Mutating a nanobody against a DUF4440 domain-containing protein

The target, a DUF4440 domain-containing protein from Bacillales, had the sequence MNFERTHDAFIKDWQEAMHSGDTTKLENMTDDYTVVFYDENVLEPATFTKAEAIAGMRSSAADLKGMKKRFDDRVISMKTETRAVVFYRMHIIHEGRSLAELFTIEHWTEEEGQWLLAAEIQQRVR

The starting binder, a nanobody of 114 residues, had the sequence DVQLQESGGGLVQAGGSLRLSCAASGSIVLFFQVGWWRQAPGKEREFVARITIGGLIDLADSVKGRFTISIDSAENTLALQMNRLKPEDTAVYYCFADTRRDYWGQGTQVTVSS

The predicted pose of the binder on its target:
Amino acid sequence: MNFERTHDAFIKDWQEAMHSGDTTKLENMTDDYTVVFYDENVLEPATFTKAEAIAGMRSSAADLKGMKKRFDDRVISMKTETRAVVFYRMHIIHEGRSLAELFTIEHWTEEEGQWLLAAEIQQRVR
Amino acid sequence: DVQLQESGGGLVQAGGSLRLSCAASGSIVLFFQVGWWRQAPGKEREFVARITIGGLIDLADSVKGRFTISIDSAENTLALQMNRLKPEDTAVYYCFADTRRDYWGQGTQVTVSS
Repeated sequence: MNFERTHDAFIKDWQEAMHSGDTTKLENMTDDYTVVFYDENVLEPATFTKAEAIAGMRSSAADLKGMKKRFDDRVISMKTETRAVVFYRMHIIHEGRSLAELFTIEHWTEEEGQWLLAAEIQQRVR
Repeated sequence: DVQLQESGGGLVQAGGSLRLSCAASGSIVLFFQVGWWRQAPGKEREFVARITIGGLIDLADSVKGRFTISIDSAENTLALQMNRLKPEDTAVYYCFADTRRDYWGQGTQVTVSS
């Protein structure tokens, strides 16, 4: 499967989740999936397990229902036929204003014919 | 301007529990992050816990397993449930929130006696 189409669907699934509050379609992650979060207000980066990331994603989608995510300047870099890295700037938009901007790096891997999110790095941008 | 008001501090014996609350004048779910910092006498203010707009919850190592942070969207409050309190948790606890700038409450005293 063309990975770009997979990632386009992931972006669309995010928009649907922000509308519905249901993140189930976004939760296709490897067993050892992690998120690393960098913010200038705290010296050490925070690291989150798959379970923590899913819980946060579900809570956030419920709390921000009706808001939009905007994915700017996306770059897809295929590392192998089964591994991809994606870069983008993500905004959370409420009433036409950006509440948050995150520079995001995603690591993806294909397992048994399905692309899975393997890792995510987020940097807060002000 | 956003105003933050802490409540729920007090005196408690070691091993006890307290629940801090922070009320905000603006919608709390619209901040990039909200959380708690604390400052003991003679020490620098230190990070305790936060929730990001993406829903990630980050706790300082010293409080993991003892403290829980949460948002009550209906009441528009941030809470910190503090269990198994130790004398070293004694501090002024500050609510904070940020989006384009940082906002801080005036603080609430937590004193844990032996």

The site on the target combined strand residues, including Phe37, Phe48, Ile92, Leu102, Arg124 and Arg126, with a helical stretch from Ala53 to Leu64 and a loop bearing Asp39, Asn41 and Val42. Residues are numbered sequentially along each chain, without an antibody numbering scheme. All structures and outcomes here were computed rather than measured, and real binding may differ. Each round mutated the best design so far, called the reference, and was compared with it.

Round 1. Carrying Phe32 to Lys in CDR1 and Arg100 to Glu in CDR3, the binder was predicted to be greatly impaired in binding. The variant could not be placed reliably on the target. Binder Phe32 had rested against target Phe37, Ala100, Leu102 and Arg124, a largely nonpolar patch with a positive edge, where lysine would probably fit badly. Binder Arg100 had lain near the like charge of target Arg97, so glutamate looked reasonable there, but the paired mutations could not be judged separately.

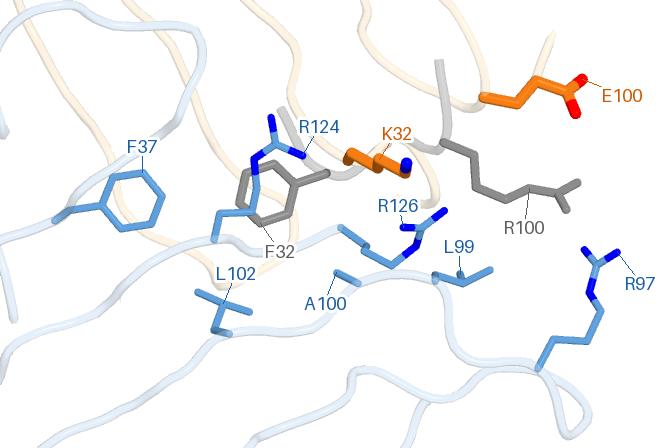
Phe32 to Lys and Arg100 to Glu near target Phe37, Arg97, Leu102 and Arg124, with old side chains in gray, new ones in orange and target residues in blue. These views use one predicted model apiece and draw its polar contacts as dashes; the text follows the consensus of the predictions, so the two can differ.

Round 2. Relative to the reference, Thr99 to Met in CDR3 gave a roughly equivalent predicted binder, and it was not kept. Both residues formed a hydrogen bond to target Arg124 through their backbone, which would explain why the side chain mattered little. Binder Ile53 also gained a contact with target Ala100, to no evident benefit.

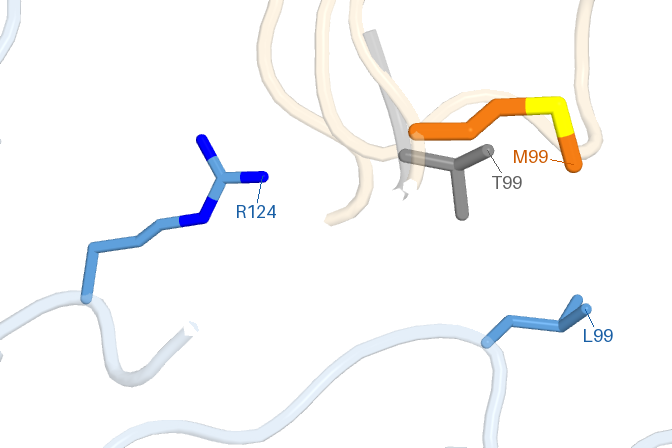
Thr99 to Met beside target Leu99 and Arg124.

Round 3. Ile57 to Val in CDR2, together with Thr99 to Ser, left predicted binding about as it was. Binder residue 57 only grazed target Phe48 in either form. Ser99 preserved the backbone bond to target Arg124 and added a hydrogen bond to the backbone of target Leu99. That extra bond brought no clear advantage, and the reference stood.

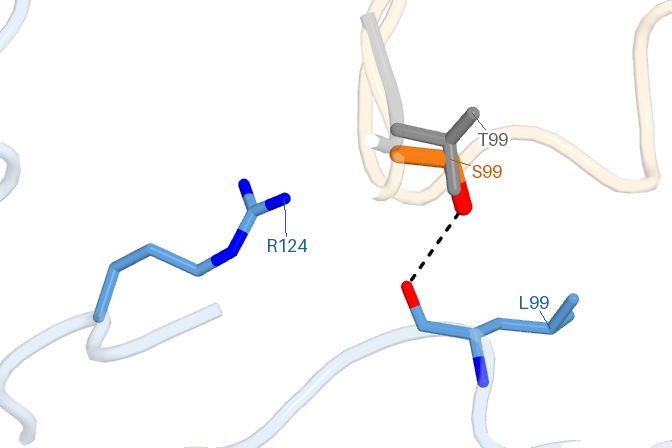
Thr99 to Ser beside target Leu99 and Arg124.

Round 4. With Phe32 to Asp and the CDR2 mutation Arg50 to Met, the binder was expected to be severely impaired in binding. No dependable complex emerged. Aspartate put a small, charged group where the ring had covered target Phe37, Ala100 and Leu102. Methionine could not reproduce the salt bridge to target Asp39 made by binder Arg50, which had also lain against target Phe37 and Val42. Either loss might have been enough.

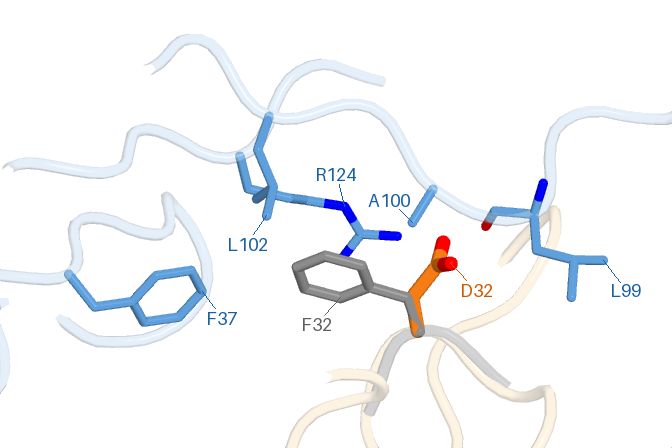
Phe32 to Asp, with the variant laid onto the earlier design's pose, near target Phe37, Ala100, Leu102 and Arg124.

Round 5. Compared with the reference, Gly54 to Glu and Ile57 to Thr, both in CDR2, made a binder of similar predicted strength. Binder Gly54 had only brushed the target helix, whereas Glu54 formed a salt bridge with target Lys69, a hydrogen bond with Gln122 and a contact with Leu102. Binder Thr57 stayed at the margin of target Phe48. The cost of removing water from the glutamate may have offset its new interactions. Neither mutation was retained.

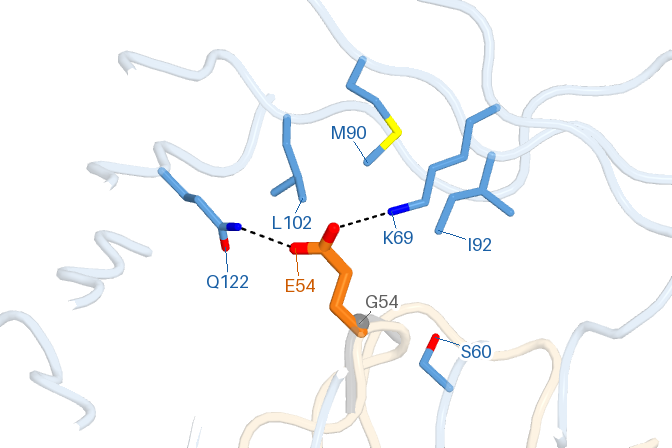
Gly54 to Glu among target Ser60, Lys69, Leu102 and Gln122.

Round 6. Phe32 to Leu, combined with Thr52 to Ser in CDR2, sharply weakened predicted binding. The binder's position on the target became uncertain. Both mutations were chemically mild, but both removed carbon from side chains that had touched target Phe37. Leucine lacks the broad face of a ring, and serine lacks the methyl group of threonine. Thinner packing was a plausible cause, though its division between the two positions was unknown.

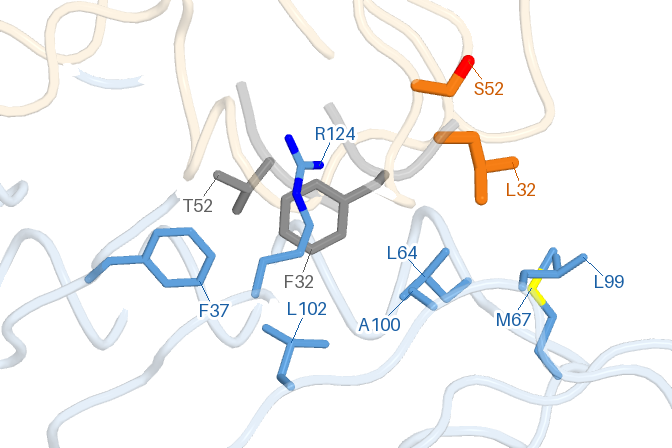
Phe32 to Leu and Thr52 to Ser around target Phe37, Ala100, Leu102 and Arg124.

Round 7. Bearing Ile57 to Val and the CDR3 mutation Asp98 to Glu, the binder was much impaired in computed binding. It found no convincing placement. Binder Asp98 had made a hydrogen bond to target Asn41 and salt bridges to Arg124 and Arg126. Since Val57 had been tolerated in round 3, suspicion fell on Glu98, which preserved the charge but may have been too long for this polar site.

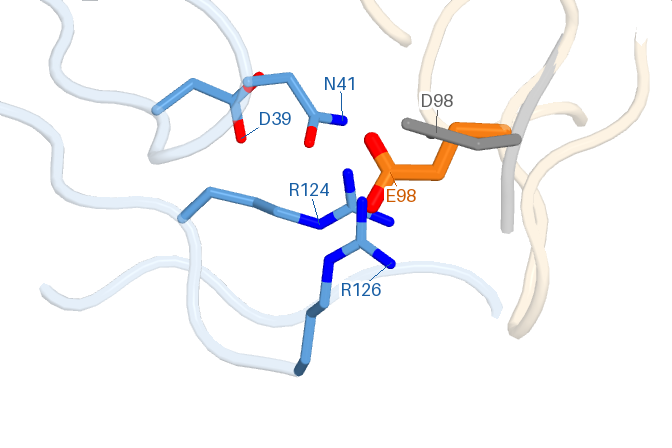
Asp98 to Glu, with the variant laid onto the earlier design's pose, near target Asp39, Asn41, Arg124 and Arg126.

Round 8. Against the reference, Arg100 to Gln made the nanobody a better predicted binder, and this variant became the new reference. Binder Arg100 had placed its positive charge close to target Arg97, while the neutral Gln100 only lightly touched target Ser98 and Arg126. Binder Ile53 gained a contact with target Ala100, but that had also happened in round 2 without benefit. Relief of charge repulsion was therefore the likelier explanation.

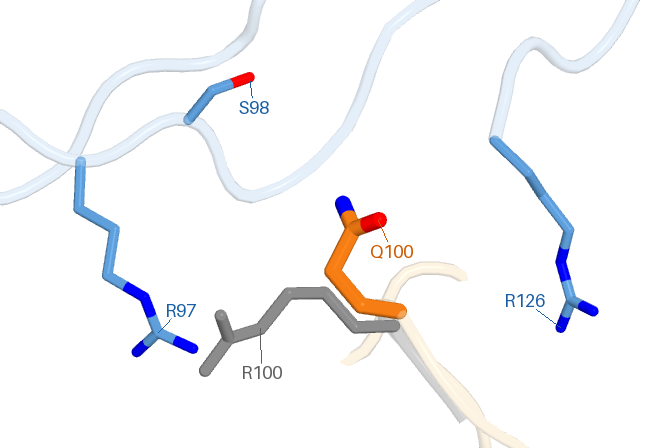
Arg100 to Gln near target Arg97, Ser98 and Arg126.

Round 9. In CDR2, Thr52 to Ile and Leu56 to Phe together strengthened predicted binding, and both were carried forward. Binder Ile52 kept the contact with target Phe37 using a wholly nonpolar side chain. Where binder Leu56 had rested on target Phe48 alone, Phe56 also reached Phe37 and the helix at Ala53, Gly56 and Met57. The pair probably filled the space between strand and helix more completely, although neither mutation was tested alone.

The surrounding contacts shifted as well. Binder Ile53 met target Phe37, the backbone of binder Gly54 bonded to target Ser59, and binder Phe96 settled against target Asn41. Binder Phe32 and Arg50 left target Phe37, and binder Val29 left target Asp63.

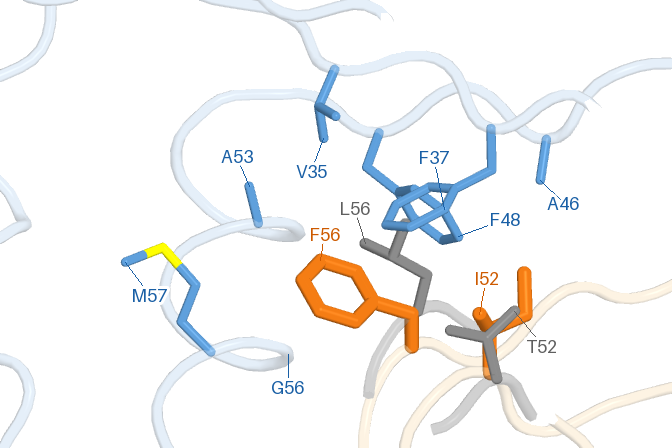
Leu56 to Phe and Thr52 to Ile among target Phe37, Phe48, Ala53, Gly56 and Met57.

Round 10. Carrying Arg50 to Tyr, the binder was predicted to be heavily impaired in binding, and the mutation was dropped. The variant had no trustworthy binding orientation. In the reference, binder Arg50 simply lay against target Val42, a contact too modest to explain so large an effect. Its flexibility, or its positive charge near the acidic target loop bearing Asp39 and Glu44, may have mattered.

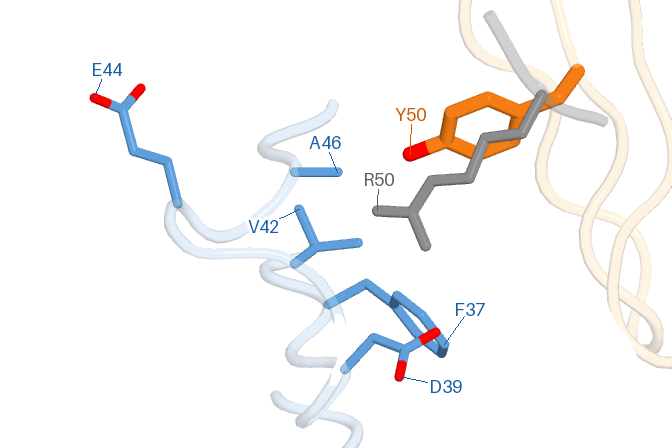
Arg50 to Tyr near target Asp39, Val42 and Glu44.

Round 11. Relative to the reference, Phe32 to Tyr with Gly55 to Leu in CDR2 made a far poorer predicted binder. Binder Tyr32 kept the ring's contacts with target Ala100, Leu102 and Arg124 and added Ile92. Binder Gly55 had skimmed target Gly56, Ser59 and Ser60, but Leu55 made no lasting contact. The backbone hydrogen bonds from binder Ile53 and Gly54 to target Ser60 and Ser59 vanished, as did the contact of Ile53 with target Phe37. These losses clustered in CDR2, suggesting that leucine had distorted a turn that needed glycine. The pair was discarded.

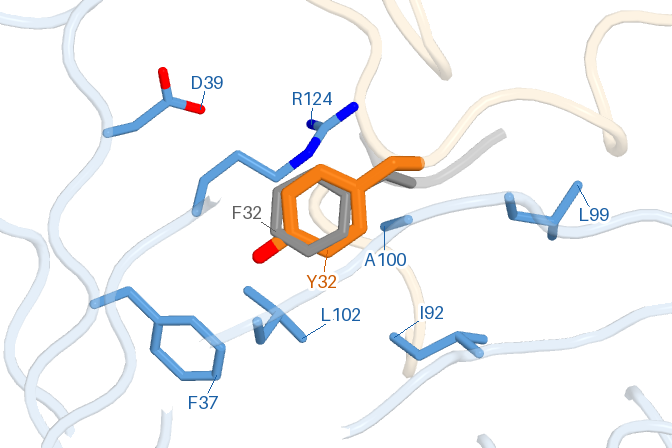
Phe32 to Tyr among target Ile92, Ala100, Leu102 and Arg124.

Round 12. The single mutation Phe32 to Ile weakened predicted binding and was not adopted. Binder Ile32 still touched target Ala100 and Arg124 but no longer reached Leu102. Binder Ile53 took up Leu102 while losing target Phe37 and Ile92, and binder Phe56 also lost Phe37. New contacts of binder Val29 with target Asp63 and binder Gln33 with target Phe37 did not compensate. Hydrophobicity alone seemed insufficient at position 32, where the reach and flatness of a ring probably helped.

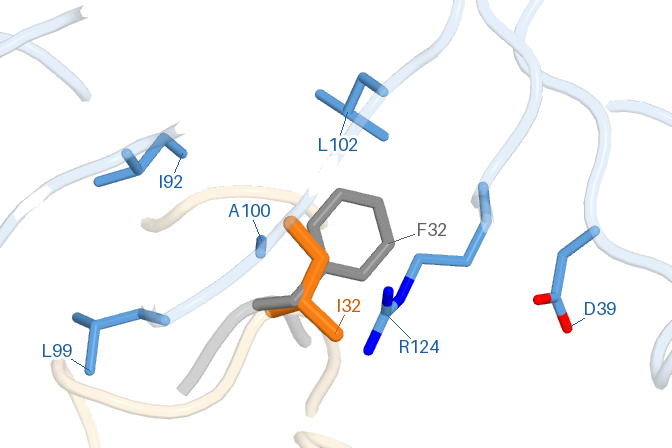
Phe32 to Ile among target Ile92, Ala100, Leu102 and Arg124.

Round 13. With Phe56 to Asp and Ile57 to Thr, the binder was expected to be greatly impaired in binding. No well-defined complex was obtained. Binder residue 57 had been peripheral to target Phe48, and threonine had been tolerated there in round 5. The more probable cause was Asp56, which replaced the ring lying among target Phe37, Phe48 and Met57 with a charge that such nonpolar neighbors could not stabilize.

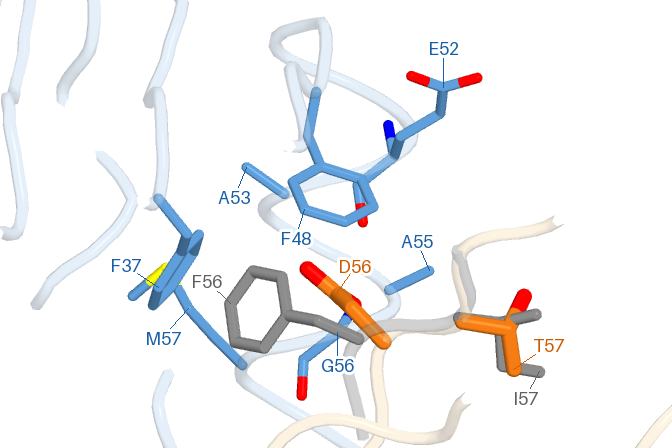
Phe56 to Asp and Ile57 to Thr, with the variant laid onto the earlier design's pose, near target Phe37, Phe48 and Met57.

Round 14. Compared with the reference, Phe56 to His and the CDR3 mutation Phe96 to Leu gave a much poorer predicted binder. Binder His56 retained target Phe48, Ala53 and Gly56 but lost Phe37 and Met57, and binder Leu96 scarcely reached target Asn41, against which Phe96 had rested. The CDR2 backbone bonds to target Ser59 and Ser60 disappeared again. Binder Phe32 and Arg50 regained target Phe37 as Ile53 left it, and binder Trp37 bonded to the backbone of target Asn41. The smaller, more polar histidine may have seated CDR2 less well, but Leu96 could also have contributed.

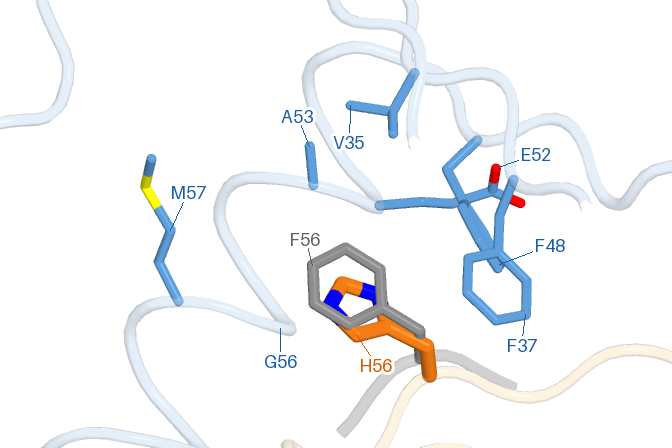
Phe56 to His among target Phe37, Phe48, Ala53, Gly56 and Met57.

Round 15. Phe32 to Tyr, paired with Asp98 to Asn, strengthened predicted binding, and both mutations entered the reference. Binder Tyr32 again added target Ile92 to the contacts made by phenylalanine. Binder Asp98 had offered a hydrogen bond to target Asn41 and a salt bridge to Arg124, but had also lain near the negative charge of target Asp39. Asn98, neutral and of similar size, gave up both the attractions and the repulsion, touching Asn41 and Arg124 only lightly. Binder Gln100 came to rest on target Arg126, while binder Thr99 lost a hydrogen bond to the backbone of target Leu99.

Broader packing, reduced repulsion or both could have accounted for the gain. The result also supported the inference that Leu55 had been the main liability in round 11.

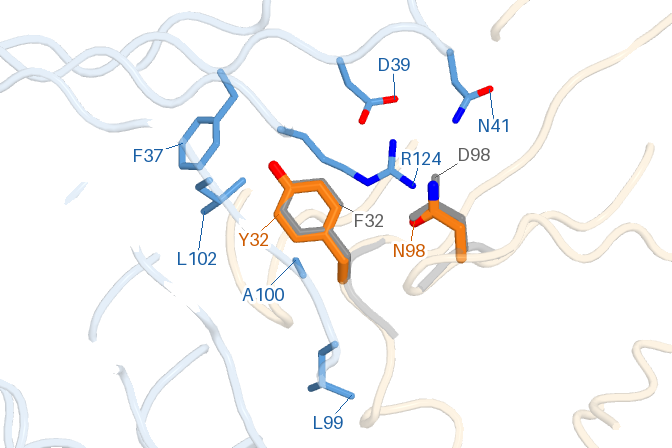
Phe32 to Tyr and Asp98 to Asn near target Asp39, Asn41, Leu102 and Arg124.

Round 16. Carrying Arg50 to Ala, the binder was severely impaired in modelled binding, so the reference was unchanged. Binder Ala50 lost target Val42 and held no other stable contact. Binder Gln33 lost its hydrogen bond to target Asp39, and binder Trp37 separated from target Asn41 and Val42. The return of the bond between binder Thr99 and the backbone of target Leu99 did not offset this. Since both tyrosine and alanine had fared badly, arginine appeared to help hold this whole target loop against the binder.

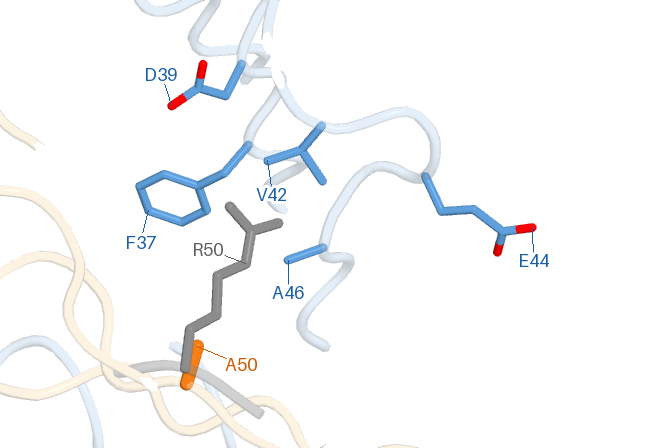
Arg50 to Ala near target Asp39, Val42 and Glu44.

The best design overall came from round 15 and had the sequence DVQLQESGGGLVQAGGSLRLSCAASGSIVLFYQVGWWRQAPGKEREFVARIIIGGFIDLADSVKGRFTISIDSAENTLALQMNRLKPEDTAVYYCFANTQRDYWGQGTQVTVSS

It differed from the start by Phe32 to Tyr, Thr52 to Ile, Leu56 to Phe, Asp98 to Asn and Arg100 to Gln. It was predicted to be a far better binder, with a confidently modelled interface.

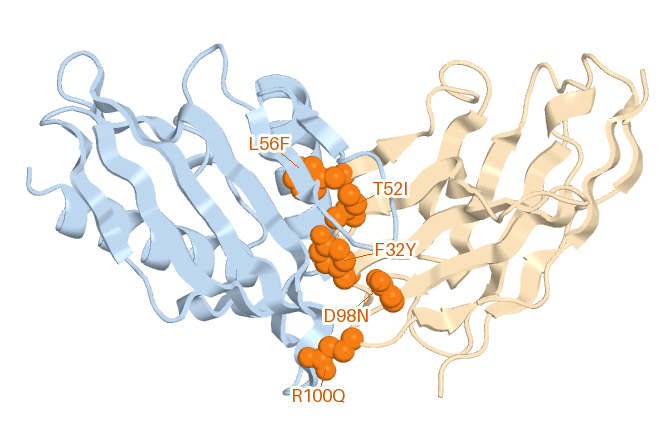
The whole final complex, with the target in pale blue, the binder in pale orange and the side chains that differ from the start as orange spheres.

For this target, the predictions favored large aromatic side chains at two binder positions: tyrosine or phenylalanine at 32, over target Ala100, Leu102 and Arg124, and phenylalanine at 56, between target Phe37, Phe48 and the helix. Nonpolar Ile52 and Ile53 completed the packing on target Phe37 and Ile92. The predictions also favored keeping binder Arg50 beside target Val42, and keeping Gly55 in the CDR2 turn whose backbone bonded to target Ser59 and Ser60. In CDR3 they favored neutral polar residues, glutamine at 100 and, in combination with Tyr32, asparagine at 98, while positions 57 and 99 accepted the substitutions tried with little apparent effect. The features to avoid, on the same computed evidence, were charged or smaller side chains at 32 and 56, replacement of Arg50, a bulky residue at 55, a longer acid at 98 and a positive charge facing target Arg97.